# A minibinder for a bacterial NUDIX hydrolase

The site on this bacterial NUDIX hydrolase posed a problem of mixed chemistry. Arginines projected from a helix beside nonpolar side chains, while neighbouring loops offered an aspartate, a histidine, a lysine and exposed backbone. A binder had to accommodate charge, hydrogen bonding and shape together. All structures and binding effects described here were predicted in silico, and none was measured.

Target sequence: MQTENFHPGLSIDCVIFGFHENELKVLLLKLKKDDRWALPGGFVEKDKDVDSEAVRVLKKRTGLDHIFLKQFHLFGDVDRIEPSHSDTMVKKGVIPPELKGWFDQRFVTVGYYALVEYSRVKAPTPDLTSERCDWRPLSDLPPMMLDHAQILKKAHQTLKKELNDQPIGLNLLPEHFTMPELQALYETVLEKSLDRRNFRRKMLSYDILIQTDLQRKGGAHKAPLLYKFDKEKYNNAILSGLQSGW

Starting binder sequence: SEAEENFDKVLDDLESGKMSKEDVKDLEKISDEVDKFFFKTQGKTFEEQKELLYKNNPELRELFEKYGLPIEELESKETNDYLWRLDELLDIVN

Predicted complex (target, then binder):
Amino acid sequence: MQTENFHPGLSIDCVIFGFHENELKVLLLKLKKDDRWALPGGFVEKDKDVDSEAVRVLKKRTGLDHIFLKQFHLFGDVDRIEPSHSDTMVKKGVIPPELKGWFDQRFVTVGYYALVEYSRVKAPTPDLTSERCDWRPLSDLPPMMLDHAQILKKAHQTLKKELNDQPIGLNLLPEHFTMPELQALYETVLEKSLDRRNFRRKMLSYDILIQTDLQRKGGAHKAPLLYKFDKEKYNNAILSGLQSGW
Amino acid sequence: SEAEENFDKVLDDLESGKMSKEDVKDLEKISDEVDKFFFKTQGKTFEEQKELLYKNNPELRELFEKYGLPIEELESKETNDYLWRLDELLDIVN
């Protein structure tokens, strides 16, 4: 690692949300020789844009490509540093001794998040410093490195606030879904129950859905209709904003 | 199950236009009152909600009996699916 090519004291960390089995999940790295897990993160090259480097770092650490990452916060508290962290990494052989000085720096980190379809990451590729990459439920996080649990919490809070004027679901649900399935996604992210008829009325009023004539097979059952998003209208809603929150 | 068959018949009649204006109003009231009640009682188990629904809403119980909708015989997922489908059909008819 040629540390002279990187901005001293600046890192990035990515929070990748997925939705599976009615749970909000995050993509985490299990660290080698450590019981803790970490966000996919890395450093910023001096001659590169920070946003472009976030995409490069995510691809390097997880194999995910063509992901839209949204910058949401700069974490710069003076006490986010663990003084013994670099010593432990050197002692365990995770980093060579000549890199200790680099990891001893006071890092500030730029937080990014993305919403990614769970099935798109079937077997995330581990890298040289982590032994595996897995989806983990946000409701039952493993022990986390440094302040990464707080970064996750802030990303989730940011997502909740953005639902007041932006839709979700396009990247988190299958192409075809029912309104109950869409409601379950919203309730899981917001961590609250929503009124069924009010949710239906408001969601339809956004005019971002296409109703299909399809229903899930169920024998004698009458099942709800399947919907899909109108991608152009959905993306326009992201850009222009919606009028009312949840 | 017999409960599911009864719900299916009500939804089929609604979809095919065999329901009177009075029946549509009754079904709209069922949907609205059940929705308000389940939201109001969202901290309870589904079985608790079913028991309290009839106890607290005698008029609603009469409507369920009129249309043969034995909601107490259905599981939570089936009940939710049927109520969603009912609302979809009511939007078309109205």
């Amino acid at each position: 690692m040629q540390t002279e090519n990187f901005h001293p004291g600046l890192s990035i960390d990515c929070v990748i949300f997925g939705f599976h089995e009615n749970e909000l999940k995050v993509l985490l790295l299990k660290l080698k020789k450590d019981d803790r897990w970490a966000l996919p993160g890395g450093f910023v090259e001096k001659d590169k844009d920070v946003d472009s480097e976030a995409v490069r770092v995510l691809k390097k650490r997880t194999g995910l490509d063509h992901i839209f990452l949204k910058q949401f916060h700069l974490f710069g508290d003076v006490d986010r540093i663990e003084p013994s962290h670099s010593d432990t990494m050197v002692k365990k052989g995770v980093i060579p001794p000549e890199l200790k000085g680099w990891f001893d720096q006071r890092f500030v980190t730029v937080g990014y998040y993305a919403l990614v379809e769970y099935s798109r990451v079937k077997a995330p590729t581990p890298d040289l410093t982590s032994e595996r990459c897995d989806w983990r439920p946000l409701s039952d996080l493993p022990p986390m490195m440094l302040d990464h649990a707080q970064i996750l919490k802030k990303a989730h809070q940011t997502l909740k606030k953005e639902l007041n004027d932006q839709p979700i679901g396009l990247n988190l649900l299958p192409e075809h879904f029912t309104m109950p399935e869409l409601q379950a996604l919203y309730e899981t992210v917001l961590e609250k129950s929503l009124d069924r008829r009010n949710f239906r009325r408001k969601m339809l009023s956004y005019d971002i859905l296409i109703q299909t004539d399809l229903q899930r097979k169920g024998g004698a059952h009458k099942a709800p209709l399947l919907y899909k998003f109108d991608k152009e209208k959905y993306n326009n809603a992201i850009l222009s904003g919606l009028q009312s929150g949840w | 199950s017999e409960a599911e068959e009864n719900f299916d018949k009500v939804l089929d009649d609604l979809e095919s236009g065999k329901m009177s204006k009075e029946d549509v109003k009754d079904l709209e009231k069922i949907s609205d009152e059940v929705d308000k009640f389940f939201f109001k009682t969202q901290g309870k188990t589904f079985e608790e909600q079913k028991e309290l629904l009839y106890k607290n809403n005698p008029e609603l119980r009469e409507l369920f009996e009129k249309y043969g909708l034995p909601i107490e015989e259905l599981e939570s997922k089936e009940t939710n699916d049927y109520l969603w489908r009912l609302d979809e059909l009511l939007d078309i008819v109205n």

The 94-residue binder met the site mainly through helices 1, 2 and 5. Each candidate was made from the best design so far, the incumbent, and compared with it. Residues numbered up to 94 below belong to the binder, and all higher numbers to the target.

1. Glutamate 88, on binder helix 5, was changed to arginine. It had rested against the target's Pro224 and Leu225 and hydrogen-bonded to the Leu225 backbone. The predicted effect was strongly negative, and no reliable pose emerged. Arginine cannot accept a hydrogen bond as a carboxylate does, and it probably also brought unwelcome positive charge near the target's Arg200.

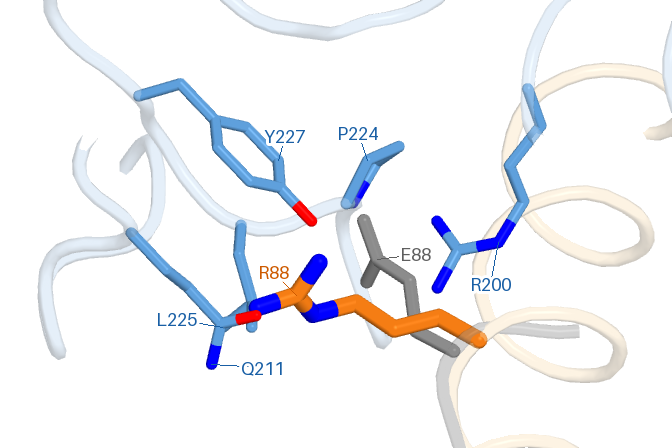
Glutamate 88 to arginine, overlaid on the incumbent's pose near Arg200, Pro224 and Leu225, with the old side chain gray, the new one orange and target residues blue. In every panel, a dashed line is a polar contact in that particular model; the text goes by what most predictions agree on, which may be fewer bonds.

2. This candidate combined glutamate 15 to valine, phenylalanine 39 to isoleucine and leucine 83 to tyrosine. Glu15 had grazed the target's Lys222, Phe39 had lain against Leu194 and Asp195, and Leu83 had packed on Arg196 while hydrogen-bonding to it through its own backbone. The candidate underperformed in silico. Val15 made no lasting contact, Ile39 shifted to Ser193, and Tyr83 only brushed Arg196. The looser hold on the stretch from Leu194 to Arg196 may have been the cost, though no edit was isolated.

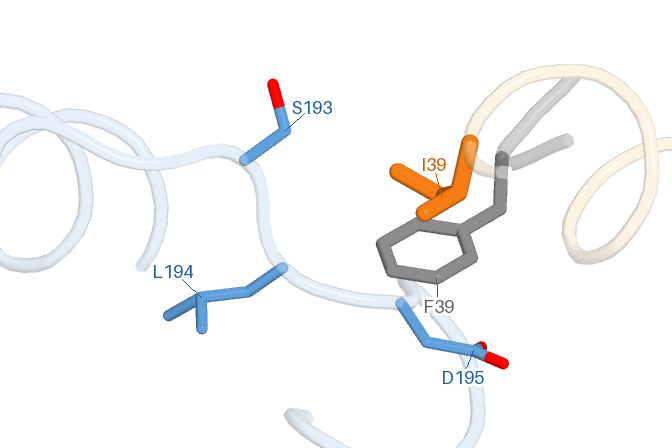
Phenylalanine 39 to isoleucine, beside the target's Ser193, Leu194 and Asp195.

3. Aspartate 35, on helix 2, became isoleucine. Although close to the like charge of the target's Asp195, it had packed on Arg196 and Arg197 and held Arg196 by a salt bridge and a hydrogen bond to its backbone. The modelled interface deteriorated sharply, leaving the binder's placement uncertain. Isoleucine removed the repulsion but could not bond to the backbone, which suggested a need for a polar group here.

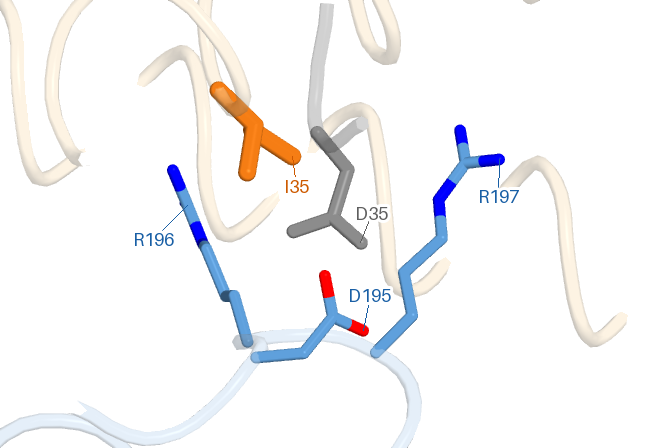
Aspartate 35 to isoleucine, with the target's Asp195, Arg196 and Arg197.

4. Glutamate 88, the partner of the target's Pro224 and Leu225, was changed to leucine. The edit was predicted to destabilize the complex severely, and no dependable pose was found. Since leucine is neutral, added positive charge could not explain both substitutions so far; the lost carboxylate was the likelier common cause.

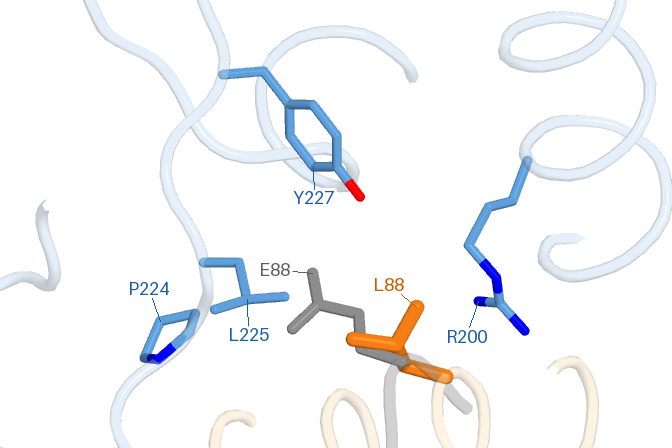
Glutamate 88 to leucine, near the target's Arg200, Pro224 and Leu225.

5. Four edits came together: aspartate 32 to glutamine, phenylalanine 39 to leucine, glutamate 88 to lysine and aspartate 91 to valine. Asp32 had only skimmed the target's Arg197, Phe39 had covered Leu194 and Asp195, Glu88 had bonded to Leu225, and Asp91 had paired with Arg200. The candidate underperformed badly in silico, with no settled pose. Removing three acids and adding a lysine opposite a basic surface plausibly spoiled the charge match.

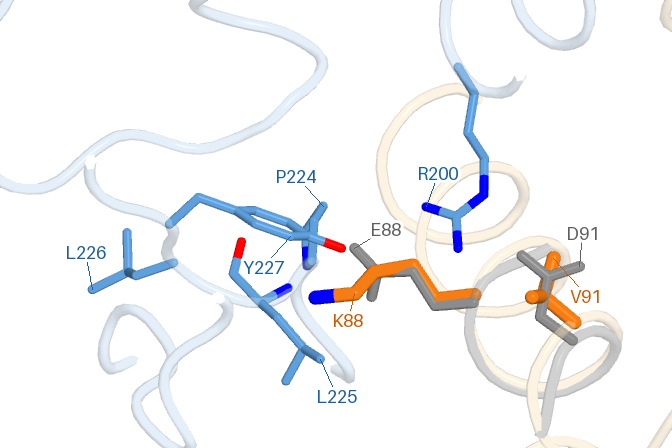
Glutamate 88 to lysine and aspartate 91 to valine, overlaid on the incumbent's pose near Arg200, Pro224 and Leu225.

6. Glutamate 88 was changed to tryptophan, placing a large ring where the acid had met the target's Pro224 and the Leu225 backbone. The predicted effect was heavily negative, and the binder could not be placed with confidence. Extra packing surface apparently did not substitute for a hydrogen-bond acceptor.

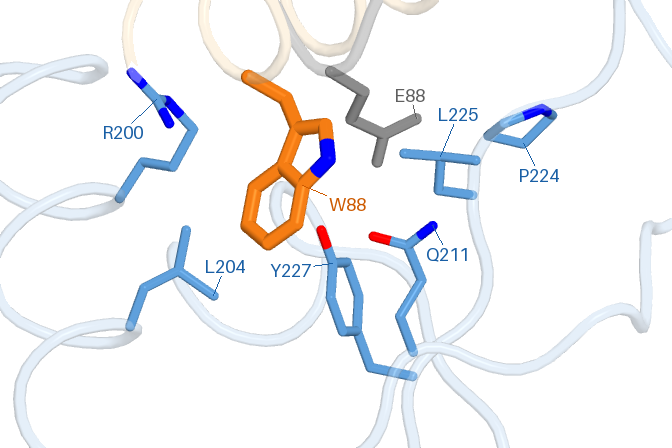
Glutamate 88 to tryptophan, among the target's Arg200, Leu204, Pro224, Leu225 and Tyr227.

7. Leucine 83, on helix 5, became phenylalanine. It had packed on the target's Arg196 and bonded to it through the binder's backbone. The modelled interface improved, and this candidate became the incumbent. Phe83 kept the backbone bond, though it no longer packed appreciably on Arg196, and Phe39 gained contact with Ser193. The binder's Asp32 also now formed a salt bridge with Arg197. The ring may have adjusted how the helices sat, but its own contacts did not explain the gain.

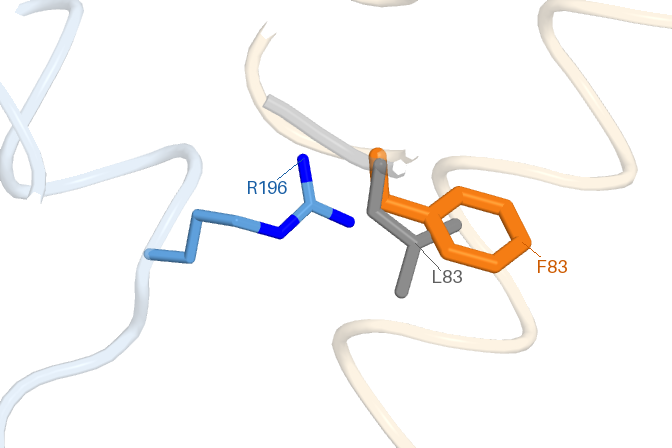
Leucine 83 to phenylalanine, beside the target's Arg196.

8. The edits were glutamate 4 to methionine, aspartate 32 to glutamate, glutamate 78 to arginine and glutamate 88 to isoleucine. Glu4 had brushed the target's His221, Asp32 had paired with Arg197, and Glu78 had lacked a steady partner. Glu88 had touched Arg200 and Pro224 as well as bonding to Leu225. Together the edits were predicted to destabilize the complex greatly, and no credible pose resulted. Given the earlier single edits, losing Glu88 was the leading suspect.

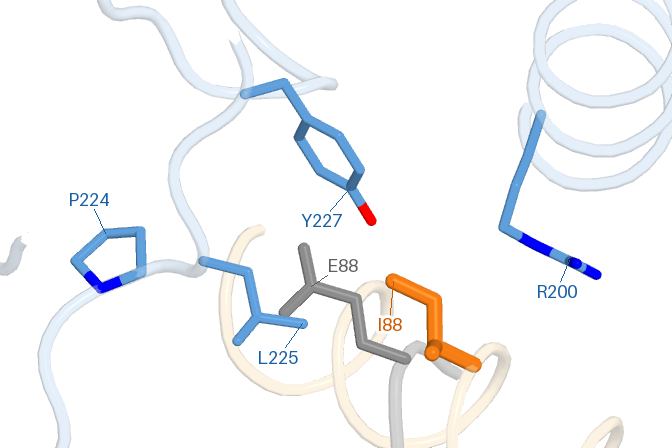
Glutamate 88 to isoleucine, near the target's Arg200, Pro224 and Leu225.

9. This candidate carried leucine 11 to asparagine, aspartate 81 to leucine, tyrosine 82 to aspartate and aspartate 87 to lysine. Leu11 and Tyr82 had packed on the target's Lys222 and Asp81 on Pro224, while Asp87 had formed salt bridges with Arg196 and Arg197. The modelled interface deteriorated drastically, losing any well-defined pose. A lysine facing these arginines was probably repelled, although reduced packing around Lys222 could also have mattered.

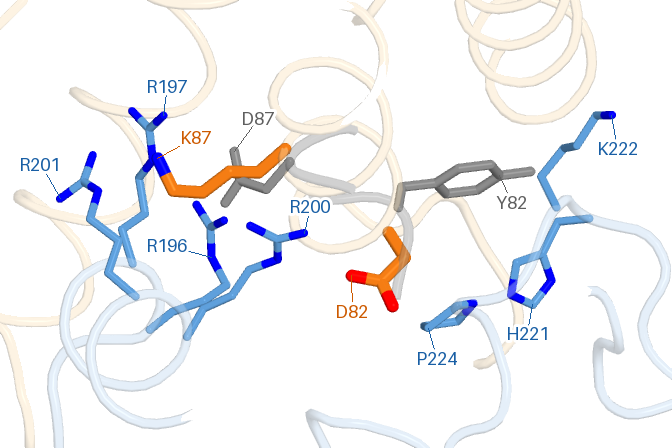
Aspartate 87 to lysine and tyrosine 82 to aspartate, overlaid on the incumbent's pose near Arg196, Arg197 and Lys222.

10. Aspartate 8 became asparagine, methionine 19 became phenylalanine and tyrosine 82 became phenylalanine. Asp8, on helix 1, had lain against the target's His221 and Lys222, Tyr82 had touched Lys222, and Met19, in a loop, had made no steady contact. The candidate outperformed the incumbent in silico and replaced it. Asn8 kept its packing and added hydrogen bonds to the backbone of Ala220 and Lys222, while neither phenylalanine held the target. The binder's Glu78 and Asp81 also reached His221, the latter with a hydrogen bond. An amide both donates and accepts hydrogen bonds, which may have suited this loop, but the credit belonged to the edits jointly.

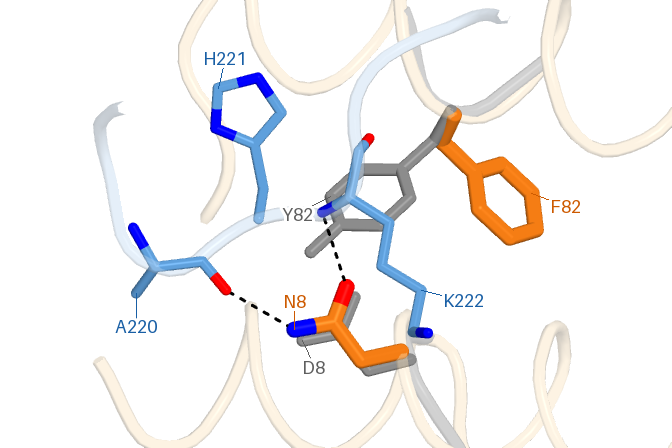
Aspartate 8 to asparagine and tyrosine 82 to phenylalanine, with the target's Ala220, His221 and Lys222.

11. Aspartate 32 was changed to glutamate, glutamate 88 to isoleucine and aspartate 91 to isoleucine. The original acids had engaged the target's Arg197, the Leu225 backbone and Arg200, respectively. The predicted effect was strongly negative, with no trustworthy pose. The paired isoleucines presumably stripped this end of helix 5 of its polar anchors.

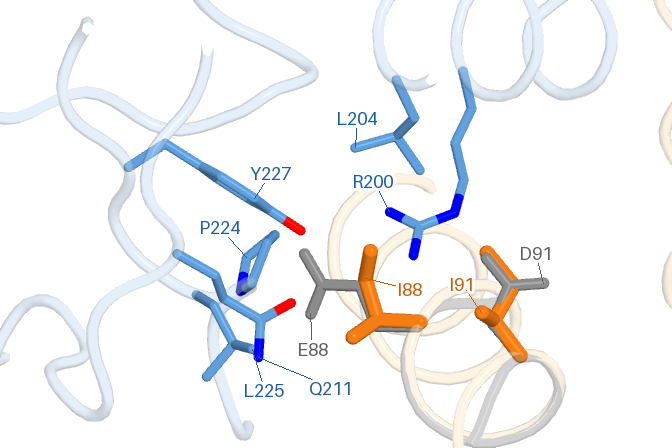
Glutamate 88 to isoleucine and aspartate 91 to isoleucine, overlaid on the incumbent's pose near Arg200, Pro224 and Leu225.

12. The candidate joined glutamate 28 to aspartate, aspartate 35 to histidine, glutamate 88 to leucine and aspartate 91 to glutamate. Glu28 had paired with the target's Arg197, Asp35 with Arg196 and Asp91 with Arg200, and Glu88 had bonded to Leu225. It underperformed by a wide margin in silico, and its placement was unresolved. Leu88 had already been damaging alone, so little could be inferred about the histidine or the charge-preserving swaps.

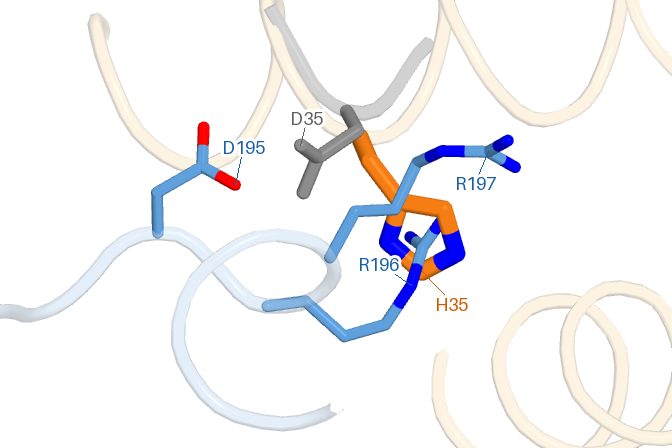
Aspartate 35 to histidine, overlaid on the incumbent's pose near Asp195, Arg196 and Arg197.

13. Here the edits were asparagine 8 to arginine, aspartate 32 to glutamate, aspartate 35 to tyrosine and aspartate 81 to phenylalanine. Asn8 had bonded to the target backbone at Ala220 and Lys222, Asp81 to His221, Asp32 to Arg197 and Asp35 to Arg196. The set was predicted to destabilize the complex profoundly, and no convincing pose remained. Larger side chains probably disrupted close hydrogen bonding in both regions of the site.

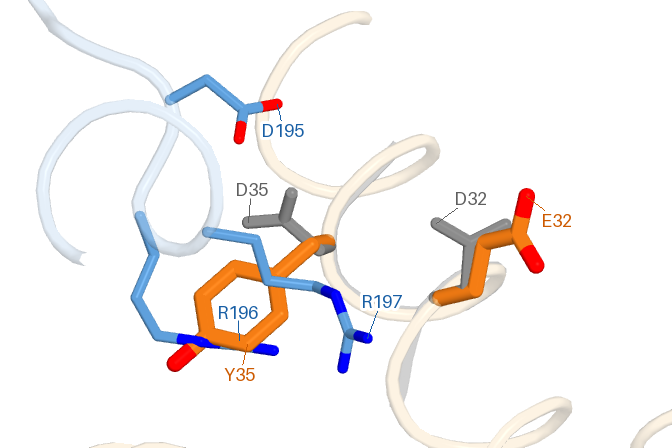
Aspartate 35 to tyrosine and aspartate 32 to glutamate, overlaid on the incumbent's pose near Asp195, Arg196 and Arg197.

14. Serine 1 became isoleucine, serine 31 tyrosine, aspartate 32 glutamate and aspartate 35 tryptophan. Ser1 had scarcely reached the target's Ala220, whereas the other three had formed hydrogen bonds or salt bridges with Arg196 and Arg197. The modelled interface deteriorated severely, and the binder found no reliable position. Aromatic rings at 31 and 35 likely crowded a face where helix 2 ran close to the target.

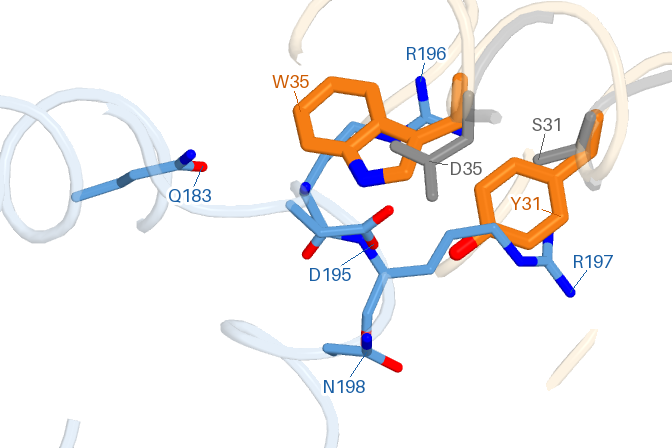
Aspartate 35 to tryptophan and serine 31 to tyrosine, around the target's Asp195, Arg196 and Arg197.

15. This candidate combined glutamine 42 to aspartate, tryptophan 84 to phenylalanine and aspartate 87 to serine. Gln42, in a loop, had hydrogen-bonded to the target's Ser193, and Asp87 had bridged Arg196 and Arg197. Trp84 had nestled among Met179, Pro180, Gln183, Arg196, Arg200 and Pro224. The predicted effect was sharply negative, and the pose was indeterminate. Serine could not maintain the salt bridges, a plausible cause, though the shorter residue at 42 and smaller ring at 84 were not tested separately.

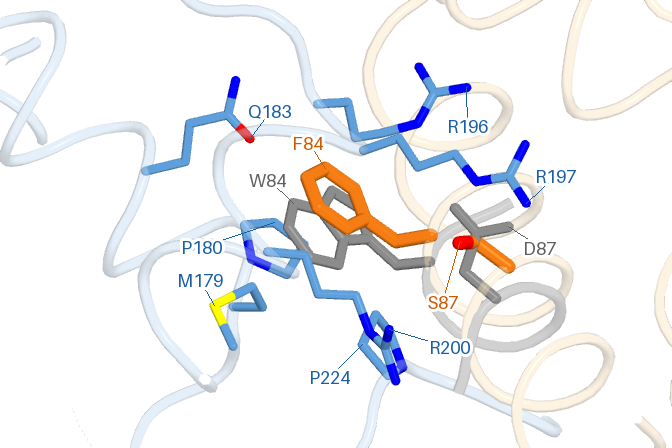
Tryptophan 84 to phenylalanine and aspartate 87 to serine, near the target's Met179, Pro180, Arg196, Arg197 and Arg200.

16. The edits were aspartate 12 to alanine, phenylalanine 39 to isoleucine and aspartate 87 to tyrosine. Asp12 had paired with the target's Lys222, Phe39 had spanned Ser193 to Asp195, and Asp87 had paired with Arg196 and Arg197. The candidate underperformed greatly in silico. Ala12 touched His221, Ile39 retained only Asp195, and Tyr87 lay against Arg197 and Arg200, while Asn8 lost its bond to Ala220. New salt bridges from the binder's Glu4 to Lys222 and Asp35 to Arg197 apparently could not repay the lost ones and the reduced packing.

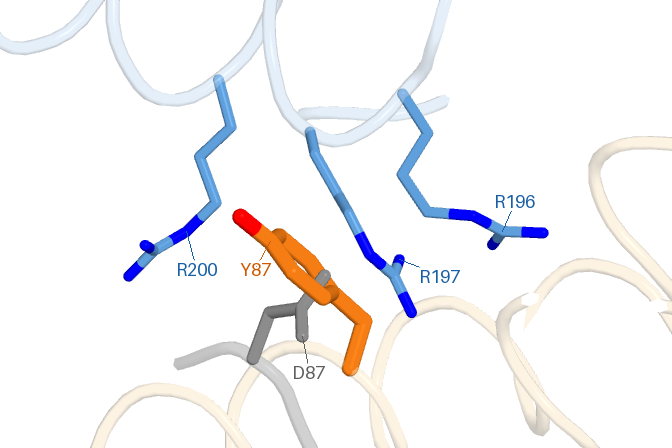
Aspartate 87 to tyrosine, with the target's Arg196, Arg197 and Arg200.

17. Aspartate 23 became glutamate, aspartate 35 asparagine, proline 70 lysine and tryptophan 84 phenylalanine. Asp23 and Pro70 had made no steady target contact. Asp35 had held the target's Arg196 from beside Asp195, and Trp84 had occupied the pocket by Met179 and Pro180. These edits were predicted to stabilize the complex, and the candidate became the incumbent. Asn35 gave up the salt bridge but kept the bond to the Arg196 backbone and gained one to Asp195, plausibly turning a repulsion into an attraction. Phe84 preserved the tryptophan's contacts, which pointed to the other edits as the trouble in candidate 15. Glu23 and Lys70 remained without steady partners, and no single edit could be credited.

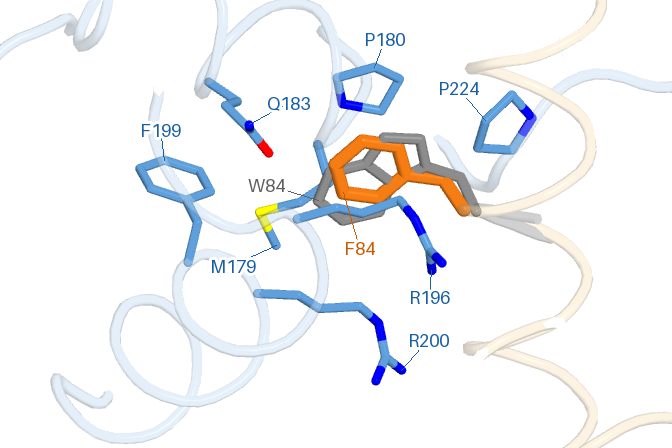
Tryptophan 84 to phenylalanine, among the target's Met179, Pro180, Gln183, Arg196, Arg200 and Pro224.

Candidate 17 was the best design overall, far outperforming the start in silico with a confidently modelled interface. It carried the edits of candidates 7, 10 and 17: Asn8, Phe19, Glu23, Asn35, Lys70, Phe82, Phe83 and Phe84.

Final binder sequence: SEAEENFNKVLDDLESGKFSKEEVKDLEKISDEVNKFFFKTQGKTFEEQKELLYKNNPELRELFEKYGLKIEELESKETNDFFFRLDELLDIVN

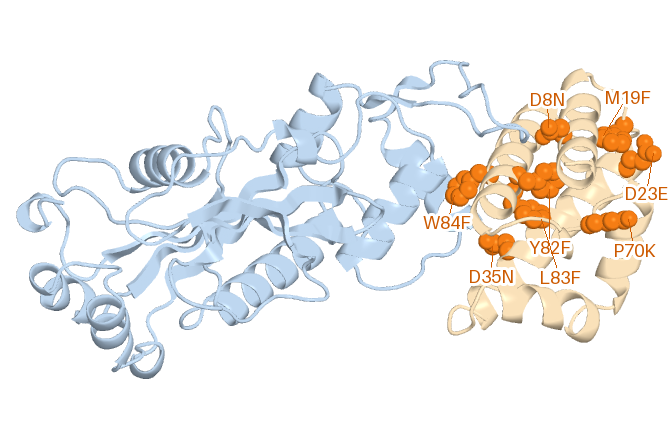
The final complex, with the target pale blue, the binder pale orange and side chains that differ from the start as orange spheres.

The predictions favored a binder that met the target's basic residues with acids: Glu28 and Asp32 for Arg197, Asp87 for Arg196 and Arg197, Asp91 for Arg200, and Asp12 for Lys222. They favored glutamate at 88 against the Leu225 backbone, where every replacement tried fared far worse. Small polar residues suited the close approaches, with Ser31 at Arg196 and asparagines at 8 and 35 bonding to target backbone, although both amides arrived with other edits. Aromatic rings suited position 84, in the pocket by Met179 and Pro180, and position 39, over Leu194 and Asp195, while phenylalanine was preferred to leucine at 83. The predictions argued against positive charge facing the arginines, bulky or nonpolar residues at 31 and 35, and trading the carboxylate at 87 or 88 for extra packing.